# Mutations at the interface of a minibinder and a pyrophosphohydrolase

The target is a nucleoside triphosphate pyrophosphohydrolase from Roseobacteraceae. The site lies mostly near its C-terminus and takes in two helices, the loop between them and the tail of the chain. The binder is a 63-residue minibinder with two helices joined by a loop.

Target sequence: MTTTYEEFSGAKIALIEGTRVVTYLRDNKPEIPFPGLWDLAGGGQENSETPEQCALRETKEEFGLDIDASRVVWRERCQAFTDTTKHSYFLVAHITPTEIATICFGDEGQYWQMMEIEAFLSHPKAIPQLQERLARFLSSQNC

Starting binder sequence: MSEEEREEEIEYLERWLANLENLLPHLEEQFEKNGDSNPLLRRAIRRIREAIVEIRDEIRELQ

Computed backbone of the complex, before any changes:
Amino acid sequence: MTTTYEEFSGAKIALIEGTRVVTYLRDNKPEIPFPGLWDLAGGGQENSETPEQCALRETKEEFGLDIDASRVVWRERCQAFTDTTKHSYFLVAHITPTEIATICFGDEGQYWQMMEIEAFLSHPKAIPQLQERLARFLSSQNC
Amino acid sequence: MSEEEREEEIEYLERWLANLENLLPHLEEQFEKNGDSNPLLRRAIRRIREAIVEIRDEIRELQ
């Protein structure tokens, strides 16, 4: 038996412009994970997507941004939060002020904003695993 | 603020503090290796240090 694709739980992507990152505030519903926490673009794997395809599909769905996979500059394989037998991916891509101006936020979440990266990293209500992942990206870069 | 609300706020602040205290050493280690070559990292470290002080003060005032 041969597997034609990699199974993973999901992919998140930090969409960075200068010192800021695209964020959104999750719905504050008790039945969902991380209710009321600041989150990044991304979501669960569908079909046989690559991590880039997954994160960028979610980016289009949530923010209306159509970003090519060649824009991804960082790819980290991480342990999945909810299923220790699976893994997830953390990605980074750079976007432009023009692209930010085209953002059309969907209905999953309360609202979105460009957040200063240092504010996200120190935010009392941001998803901790994403703070760690973004910090790891920054630690690996000479920006 | 009720006593229950105060206790919940303290617990929340303590979790936030622990997260930042776990994150900060990793950033500081990398910053020492690179010096001032990463201004985003420097700003993040400064902000996190400030937040830690502010959180500790807030916890103290609520207790």
């Amino acid at each position: 038996m041969t597997t034609t694709y990699e199974e993973f739980s999901g992919a998140k992507i930090a969409l960075i412009e200068g010192t800021r990152v695209v964020t959104y505030l999750r719905d504050n519903k008790p039945e969902i994970p991380f209710p009321g926490l600041w989150d990044l673009a991304g979501g669960g794997q569908e079909n046989s997507e690559t991590p880039e395809q997954c994160a960028l599909r979610e980016t289009k769905e949530e923010f209306g941004l159509d970003i090519d996979a060649s824009r991804v500059v960082w790819r980290e394989r991480c342990q999945a939060f909810t299923d220790t037998t699976k893994h997830s991916y953390f990605l980074v891509a750079h976007i432009t002020p023009t692209e930010i101006a085209t953002i059309c936020f969907g209905d999953e979440g309360q609202y979105w904003q460009m957040m200063e990266i240092e504010a996200f990293l120190s935010h009392p209500k941001a998803i901790p695993q994403l703070q760690e992942r973004l910090a790891r990206f920054l630690s690996s870069q000479n920006c | 603020m009720s006593e229950e609300e105060r206790e919940e706020e303290i617990e929340y602040l303590e979790r936030w503090l622990a997260n930042l205290e776990n994150l900060l050493p990793h950033l500081e280690e990398q910053f020492e290796k690179n010096g001032d070559s990463n201004p985003l990292l420097r700003r993040a470290i400064r902000r996190i240090r400030e937040a830690i002080v502010e959180i500790r003060d807030e916890i103290r005032e609520l207790q």

All structures and binding outcomes here come from computation, not measurement. Each mutant is made from, and compared with, the working design, meaning the best design up to that point.

## The binder's loop and the middle of the interface

The first mutant carries Asn38→Asp in the binder's loop, where the asparagine hydrogen-bonds to the backbone of target Gln141 and rests against Cys143. Computed binding goes down, and the mutant has no reliable modelled pose. Aspartate cannot donate a hydrogen bond as the amide can, which may cost the loop its hold on the target's tail.

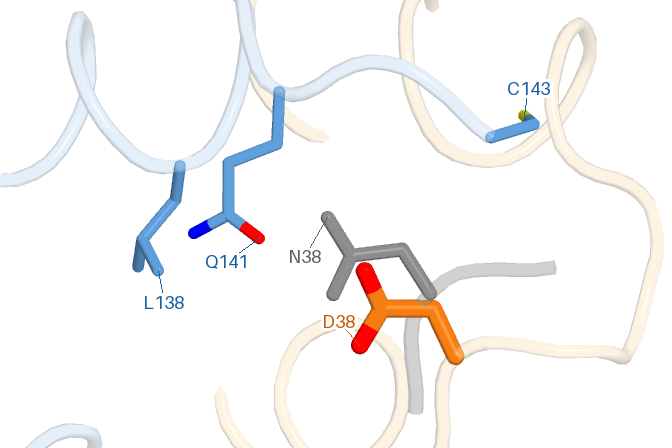
Asn38→Asp near target Leu138, Gln141 and Cys143, with the old side chain in gray, the new one in orange and target residues in blue. Throughout, dashed lines are the polar contacts of just the one model drawn; a bond that most other predictions lack is treated as absent in the text.

Ala44→Leu enlarges a helix 2 residue that sits against target Glu118. Computed binding drops sharply, with no dependable placement of the binder. A plausible reason is that the two proteins approach too closely here to accommodate much more than a methyl group.

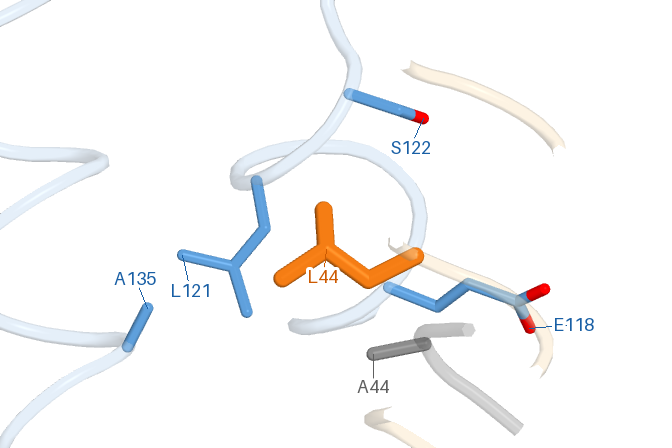
Ala44→Leu with target Glu118, Leu121, Ser122 and Ala135.

In helix 1, Leu23→Ile reshapes a side chain that touches target Ala135. Computed binding goes up, and this mutant becomes the working design. Isoleucine keeps Ala135 and also reaches target Glu132, while binder Gln30 gains a hydrogen bond to the backbone of target Gln141. Binder Tyr12 and Leu40 lose their packing against target Pro124 and Leu138, respectively, and binder Trp16 loses its bond to the Ser122 backbone. Branching closer to the main chain may seat the helix a little differently, with a net benefit.

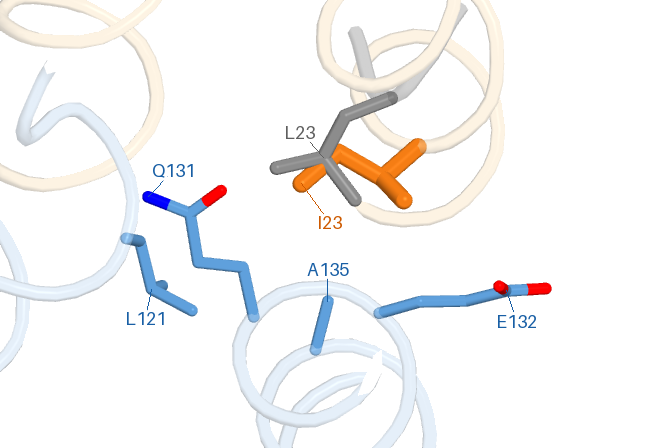
Leu23→Ile among target Leu121, Gln131, Glu132 and Ala135.

Ala44→Glu puts an acid in place of the methyl group facing target Glu118. Computed binding falls steeply, and no convincing pose emerges. Size is again a likely cause, perhaps compounded by repulsion between like charges.

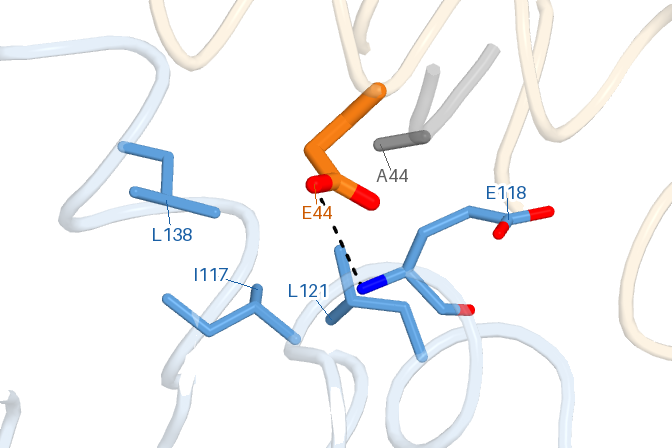
Ala44→Glu with target Ile117, Glu118, Leu121 and Leu138.

Binder His26 only grazes target Ser139. With His26→Trp, computed binding rises, and the mutation is carried forward. The tryptophan lies against target Glu132, Ala135 and Arg136. Its broad ring probably covers the alanine and the nonpolar stems of the charged side chains, a surface that histidine leaves largely unused.

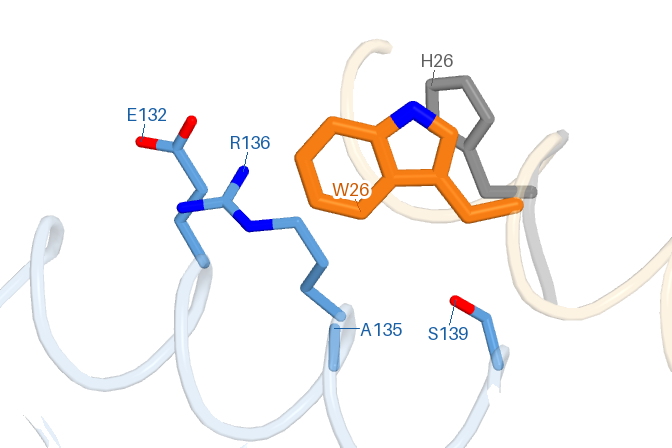
His26→Trp beside target Glu132, Ala135, Arg136 and Ser139.

## The two ends of the interface

Leu40→Thr shortens a helix 2 residue that contacts target Ile117. Computed binding goes down. Threonine still touches Ile117, but being smaller and more polar, it probably buries that hydrophobic side chain less well.

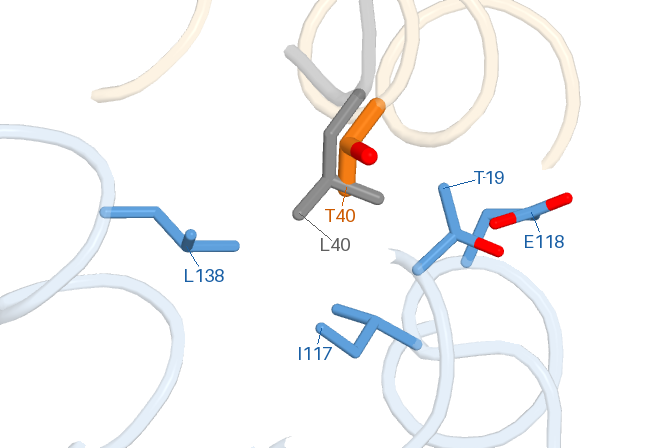
Leu40→Thr with target Thr19, Ile117, Glu118 and Leu138.

At the opposite end, one mutant combines Tyr12→Phe and Trp16→Lys. The tyrosine hydrogen-bonds to the backbone of target Pro124, and the tryptophan leans on target His123 and Pro124. The result is a large fall in computed binding. Phenylalanine touches target Lys125, while the new lysine keeps the Pro124 contact and hydrogen-bonds to target Gln131 and the backbone of His123 and Ala126. These bonds evidently do not offset what is lost, though this mutant alone cannot show which mutation is responsible.

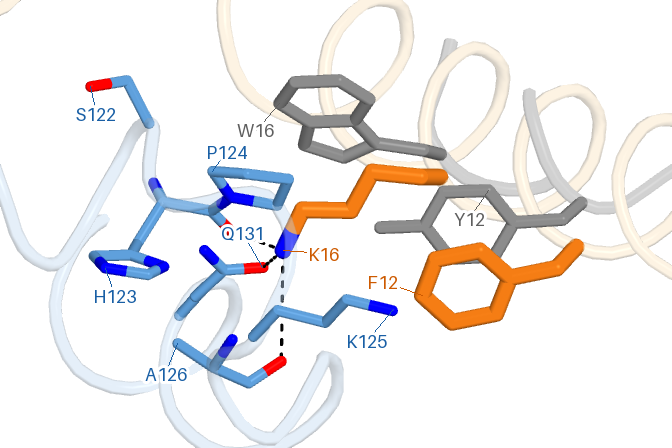
Tyr12→Phe and Trp16→Lys along target Ser122 to Ala126, with Gln131.

The next mutant has Tyr12→Phe alone, removing the hydroxyl from the residue that bonds to target Pro124. Computed binding goes far down. The ring rests on target Lys125 without the hydrogen bond, suggesting that the hydroxyl is an important anchor. This mutation could account for the preceding loss, so the effect of lysine at binder position 16 remains open.

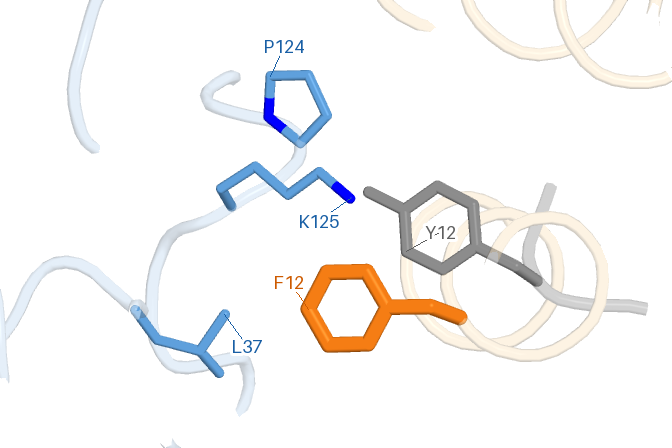
Tyr12→Phe with target Leu37, Pro124 and Lys125.

Leu40→Phe and Ala51→Pro come together in helix 2, where the leucine contacts target Ile117 and the alanine just brushes target Ser122. Computed binding drops heavily, and the binder's position becomes uncertain. Proline may disrupt the helix, or the phenyl ring may crowd its neighbours, but the two effects cannot be separated.

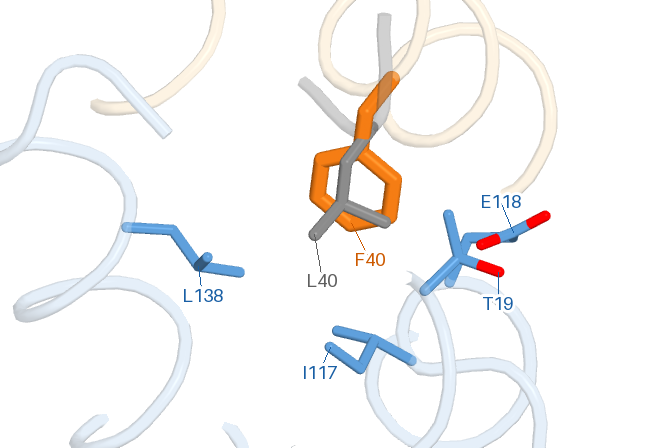
Leu40→Phe near target Thr19, Ile117, Glu118 and Leu138.

## The target's helices and tail

Binder Asn19 hydrogen-bonds to target Gln131, whereas binder Leu41 has no consistent contact with the target. Pairing Asn19→Glu with Leu41→Lys sends computed binding far down and leaves no trustworthy pose. The new acid may be unfavorable near target Glu132, or losing the leucine may loosen the binder's own packing.

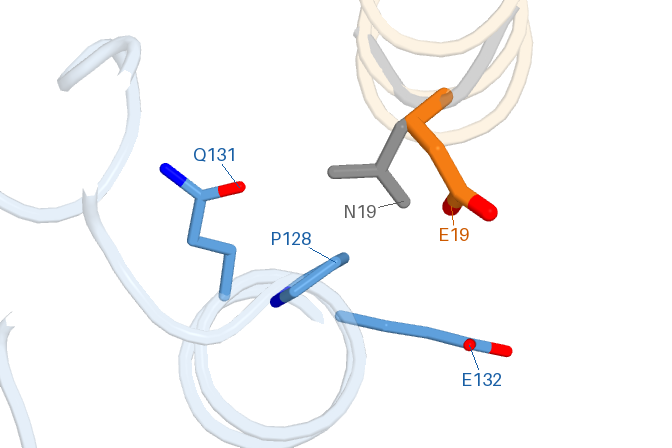
Asn19→Glu, laid onto the working design's pose, with target Pro128, Gln131 and Glu132.

Leu27→Gln introduces an amide where the binder's leucine lies against target Ala135 and Ser139. Computed binding falls by a wide margin, and the complex is no longer modelled with confidence. The likely cost is burying a polar group in a mostly nonpolar contact.

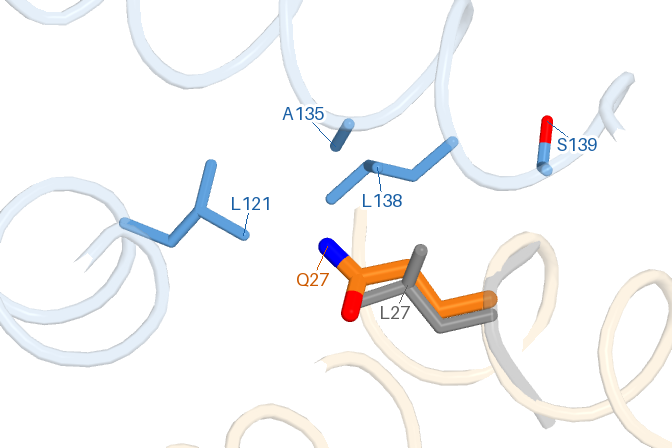
Leu27→Gln, superimposed on the working design's pose, with target Leu121, Ala135, Leu138 and Ser139.

Ile48→Thr alters a helix 2 residue in only marginal contact with target Leu121 and Ser122. Computed binding goes down sharply, with no settled pose. Such light contacts do not explain the loss, although the isoleucine may help hold the binder's helices together.

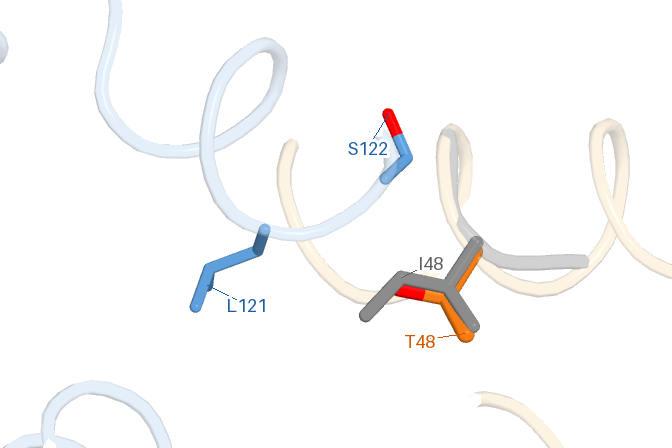
Ile48→Thr, laid onto the working design's pose, beside target Leu121 and Ser122.

Another mutant joins Ile48→Leu, at that same position, with Asn34→Gln, where the helix 1 asparagine scarcely reaches target Gln141 and Cys143. Computed binding declines. Glutamine hydrogen-bonds to the Gln141 backbone and contacts Cys143, and leucine sits more fully against target Leu121 and Ser122. The added contacts do not account for the decline, and neither mutation can be singled out.

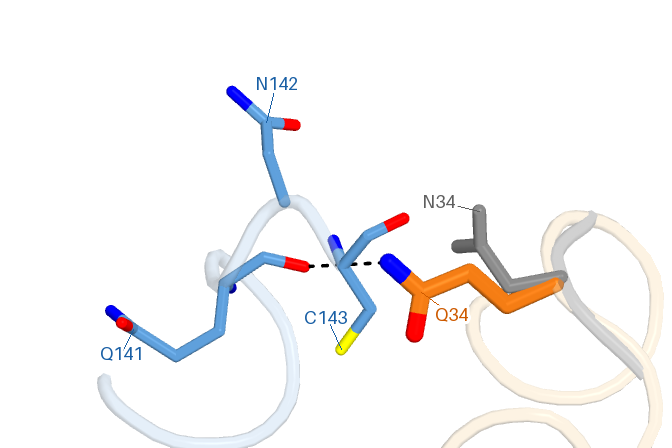
Asn34→Gln with target Gln141, Asn142 and Cys143.

Gln30→Leu replaces a helix 1 amide that touches target Ser139 and bonds to the backbone of Gln141. A steep drop in computed binding follows, and the binder cannot be placed reliably. Leucine has no side-chain group to make that bond, which probably helps secure the target's tail.

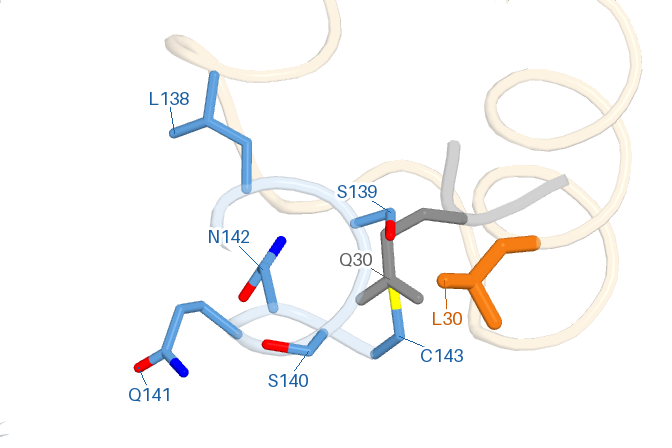
Gln30→Leu alongside target Leu138 to Cys143.

## The target's Pro124 loop

Trp16→Arg is combined with Asn34→Gln. In the working design, the tryptophan rests on target His123 and Pro124, and the asparagine lightly touches the target's tail. Computed binding goes up substantially, and both mutations are kept. Arginine retains the Pro124 contact and hydrogen-bonds to target Gln131 and the backbone of His123 and Pro124. Glutamine again bonds to the backbone of target Gln141 and contacts Cys143. Arginine's hydrogen-bond donors appear well suited to the loop's carbonyls, and glutamine's extra length to reaching the tail, but the gain belongs to the pair.

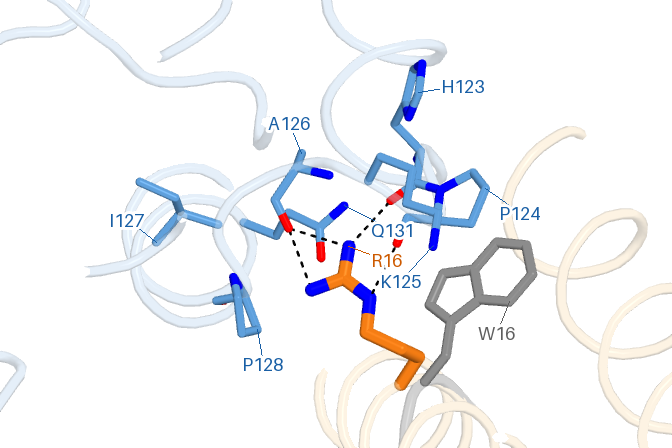
Trp16→Arg beside target His123 to Pro128 and Gln131.

Arg16→Ser shortens the binder side chain that now links target His123, Pro124 and Gln131. Computed binding falls a long way. Serine still touches Pro124 and bonds to its backbone, but the bonds to His123 and Gln131 disappear. Contacts also shift elsewhere: binder Glu9 gains a salt bridge to target Lys125, for example, while binder Asn19 loses a bond to the backbone of target Pro128 and binder Ile23 leaves target Ala135. Arginine's reach seems to matter both locally and for the seating of helix 1.

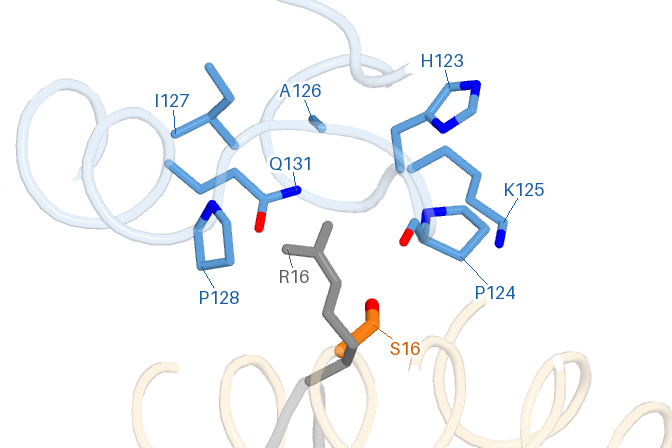
Arg16→Ser with target His123 to Pro128 and Gln131.

Asn19→Arg is paired with Val53→Ala. The asparagine hydrogen-bonds to target Gln131 and the Pro128 backbone, and the valine has no stable contact with the target. Computed binding is essentially unchanged, so the working design stays as it is. Arginine gives up those bonds and lies against target Pro128 and Glu132. Binder Leu20 and Leu41 pick up target Ser122 and Leu138, respectively, while binder Ala44 loses target Glu118. The gains and losses may roughly cancel.

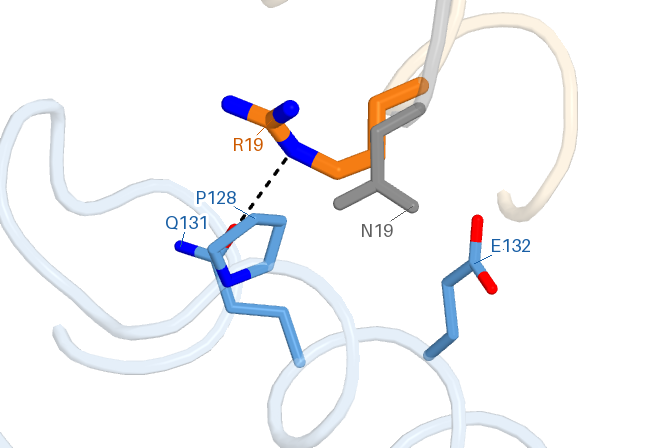
Asn19→Arg near target Pro128, Gln131 and Glu132.

## The helix-to-helix face

Ala44→Ile places a branched side chain where the binder's alanine meets target Glu118. Computed binding goes down markedly. Isoleucine contacts target Ile117, Glu118 and Leu121, but binder Arg43 loses its packing against target Thr19. Since leucine and glutamate also fare poorly here, extra bulk probably displaces helix 2, whatever local contacts it adds.

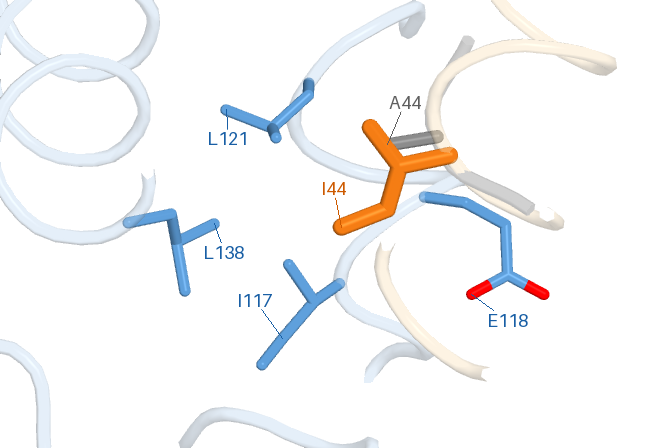
Ala44→Ile among target Ile117, Glu118, Leu121 and Leu138.

Leu27→Ser puts a small polar residue in place of the leucine on target Ala135. The fall in computed binding is large, and no well-defined pose remains. Serine and glutamine differ in size yet give similar outcomes, which points to a need for hydrophobic surface here.

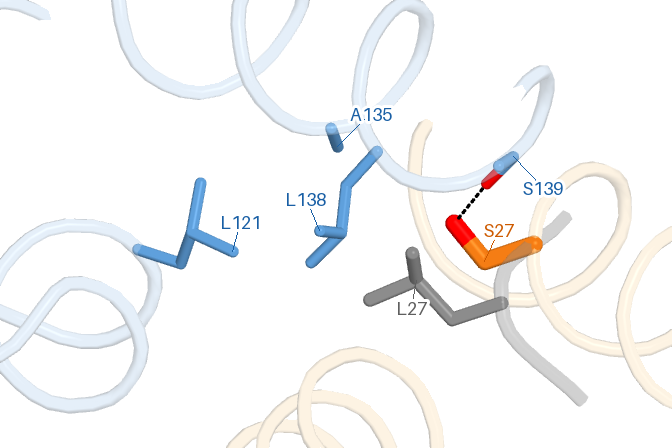
Leu27→Ser with target Leu121, Ala135, Leu138 and Ser139.

## The whole interface

The best design overall carries Trp16→Arg, Leu23→Ile, His26→Trp and Asn34→Gln. Its computed binding is far above that of the starting design, and its interface is predicted with confidence.

Final binder sequence: MSEEEREEEIEYLERRLANLENILPWLEEQFEKQGDSNPLLRRAIRRIREAIVEIRDEIRELQ

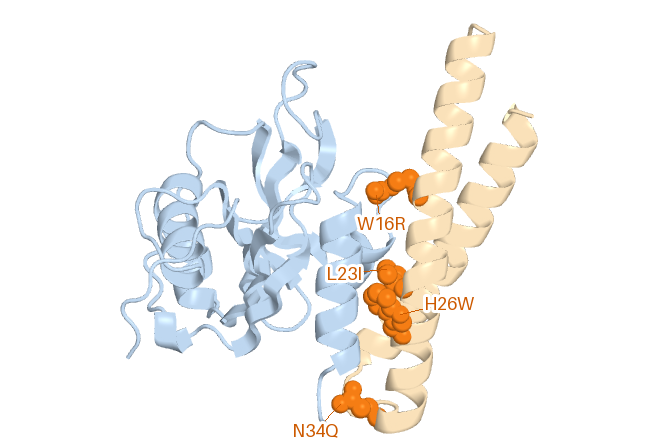
The final complex, with the target in pale blue, the binder in pale orange and the side chains that differ from the start as orange spheres.

The predictions favor a helix 1 with a hydrophobic middle and hydrogen-bonding side chains on either side. Binder Ile23, Trp26 and Leu27 cluster around target Ala135. Toward one end, binder Tyr12 and Arg16 bond to the backbone of the target's Pro124 loop, with Arg16 also reaching target Gln131. Binder Asn19 adds bonds nearby, though arginine appears tolerable there. Toward the other end, the amides of binder Gln30 and Gln34 engage the target's tail, and asparagine is preferred to aspartate at binder position 38.

On helix 2, the predictions favor leucine at position 40 against target Ile117 and Leu138, a small alanine at 44 and isoleucine at 48. Binder Arg43 forms salt bridges with target Glu116 and Glu118, and binder Arg47 lies against Glu118 and Ala119, although neither arginine is tested by mutation.

The changes to avoid in the binder, by these predictions, are added bulk at 44, polar residues at 27, 40 or 48, a short side chain at 16, and loss of the hydrogen-bonding group at 12 or 30.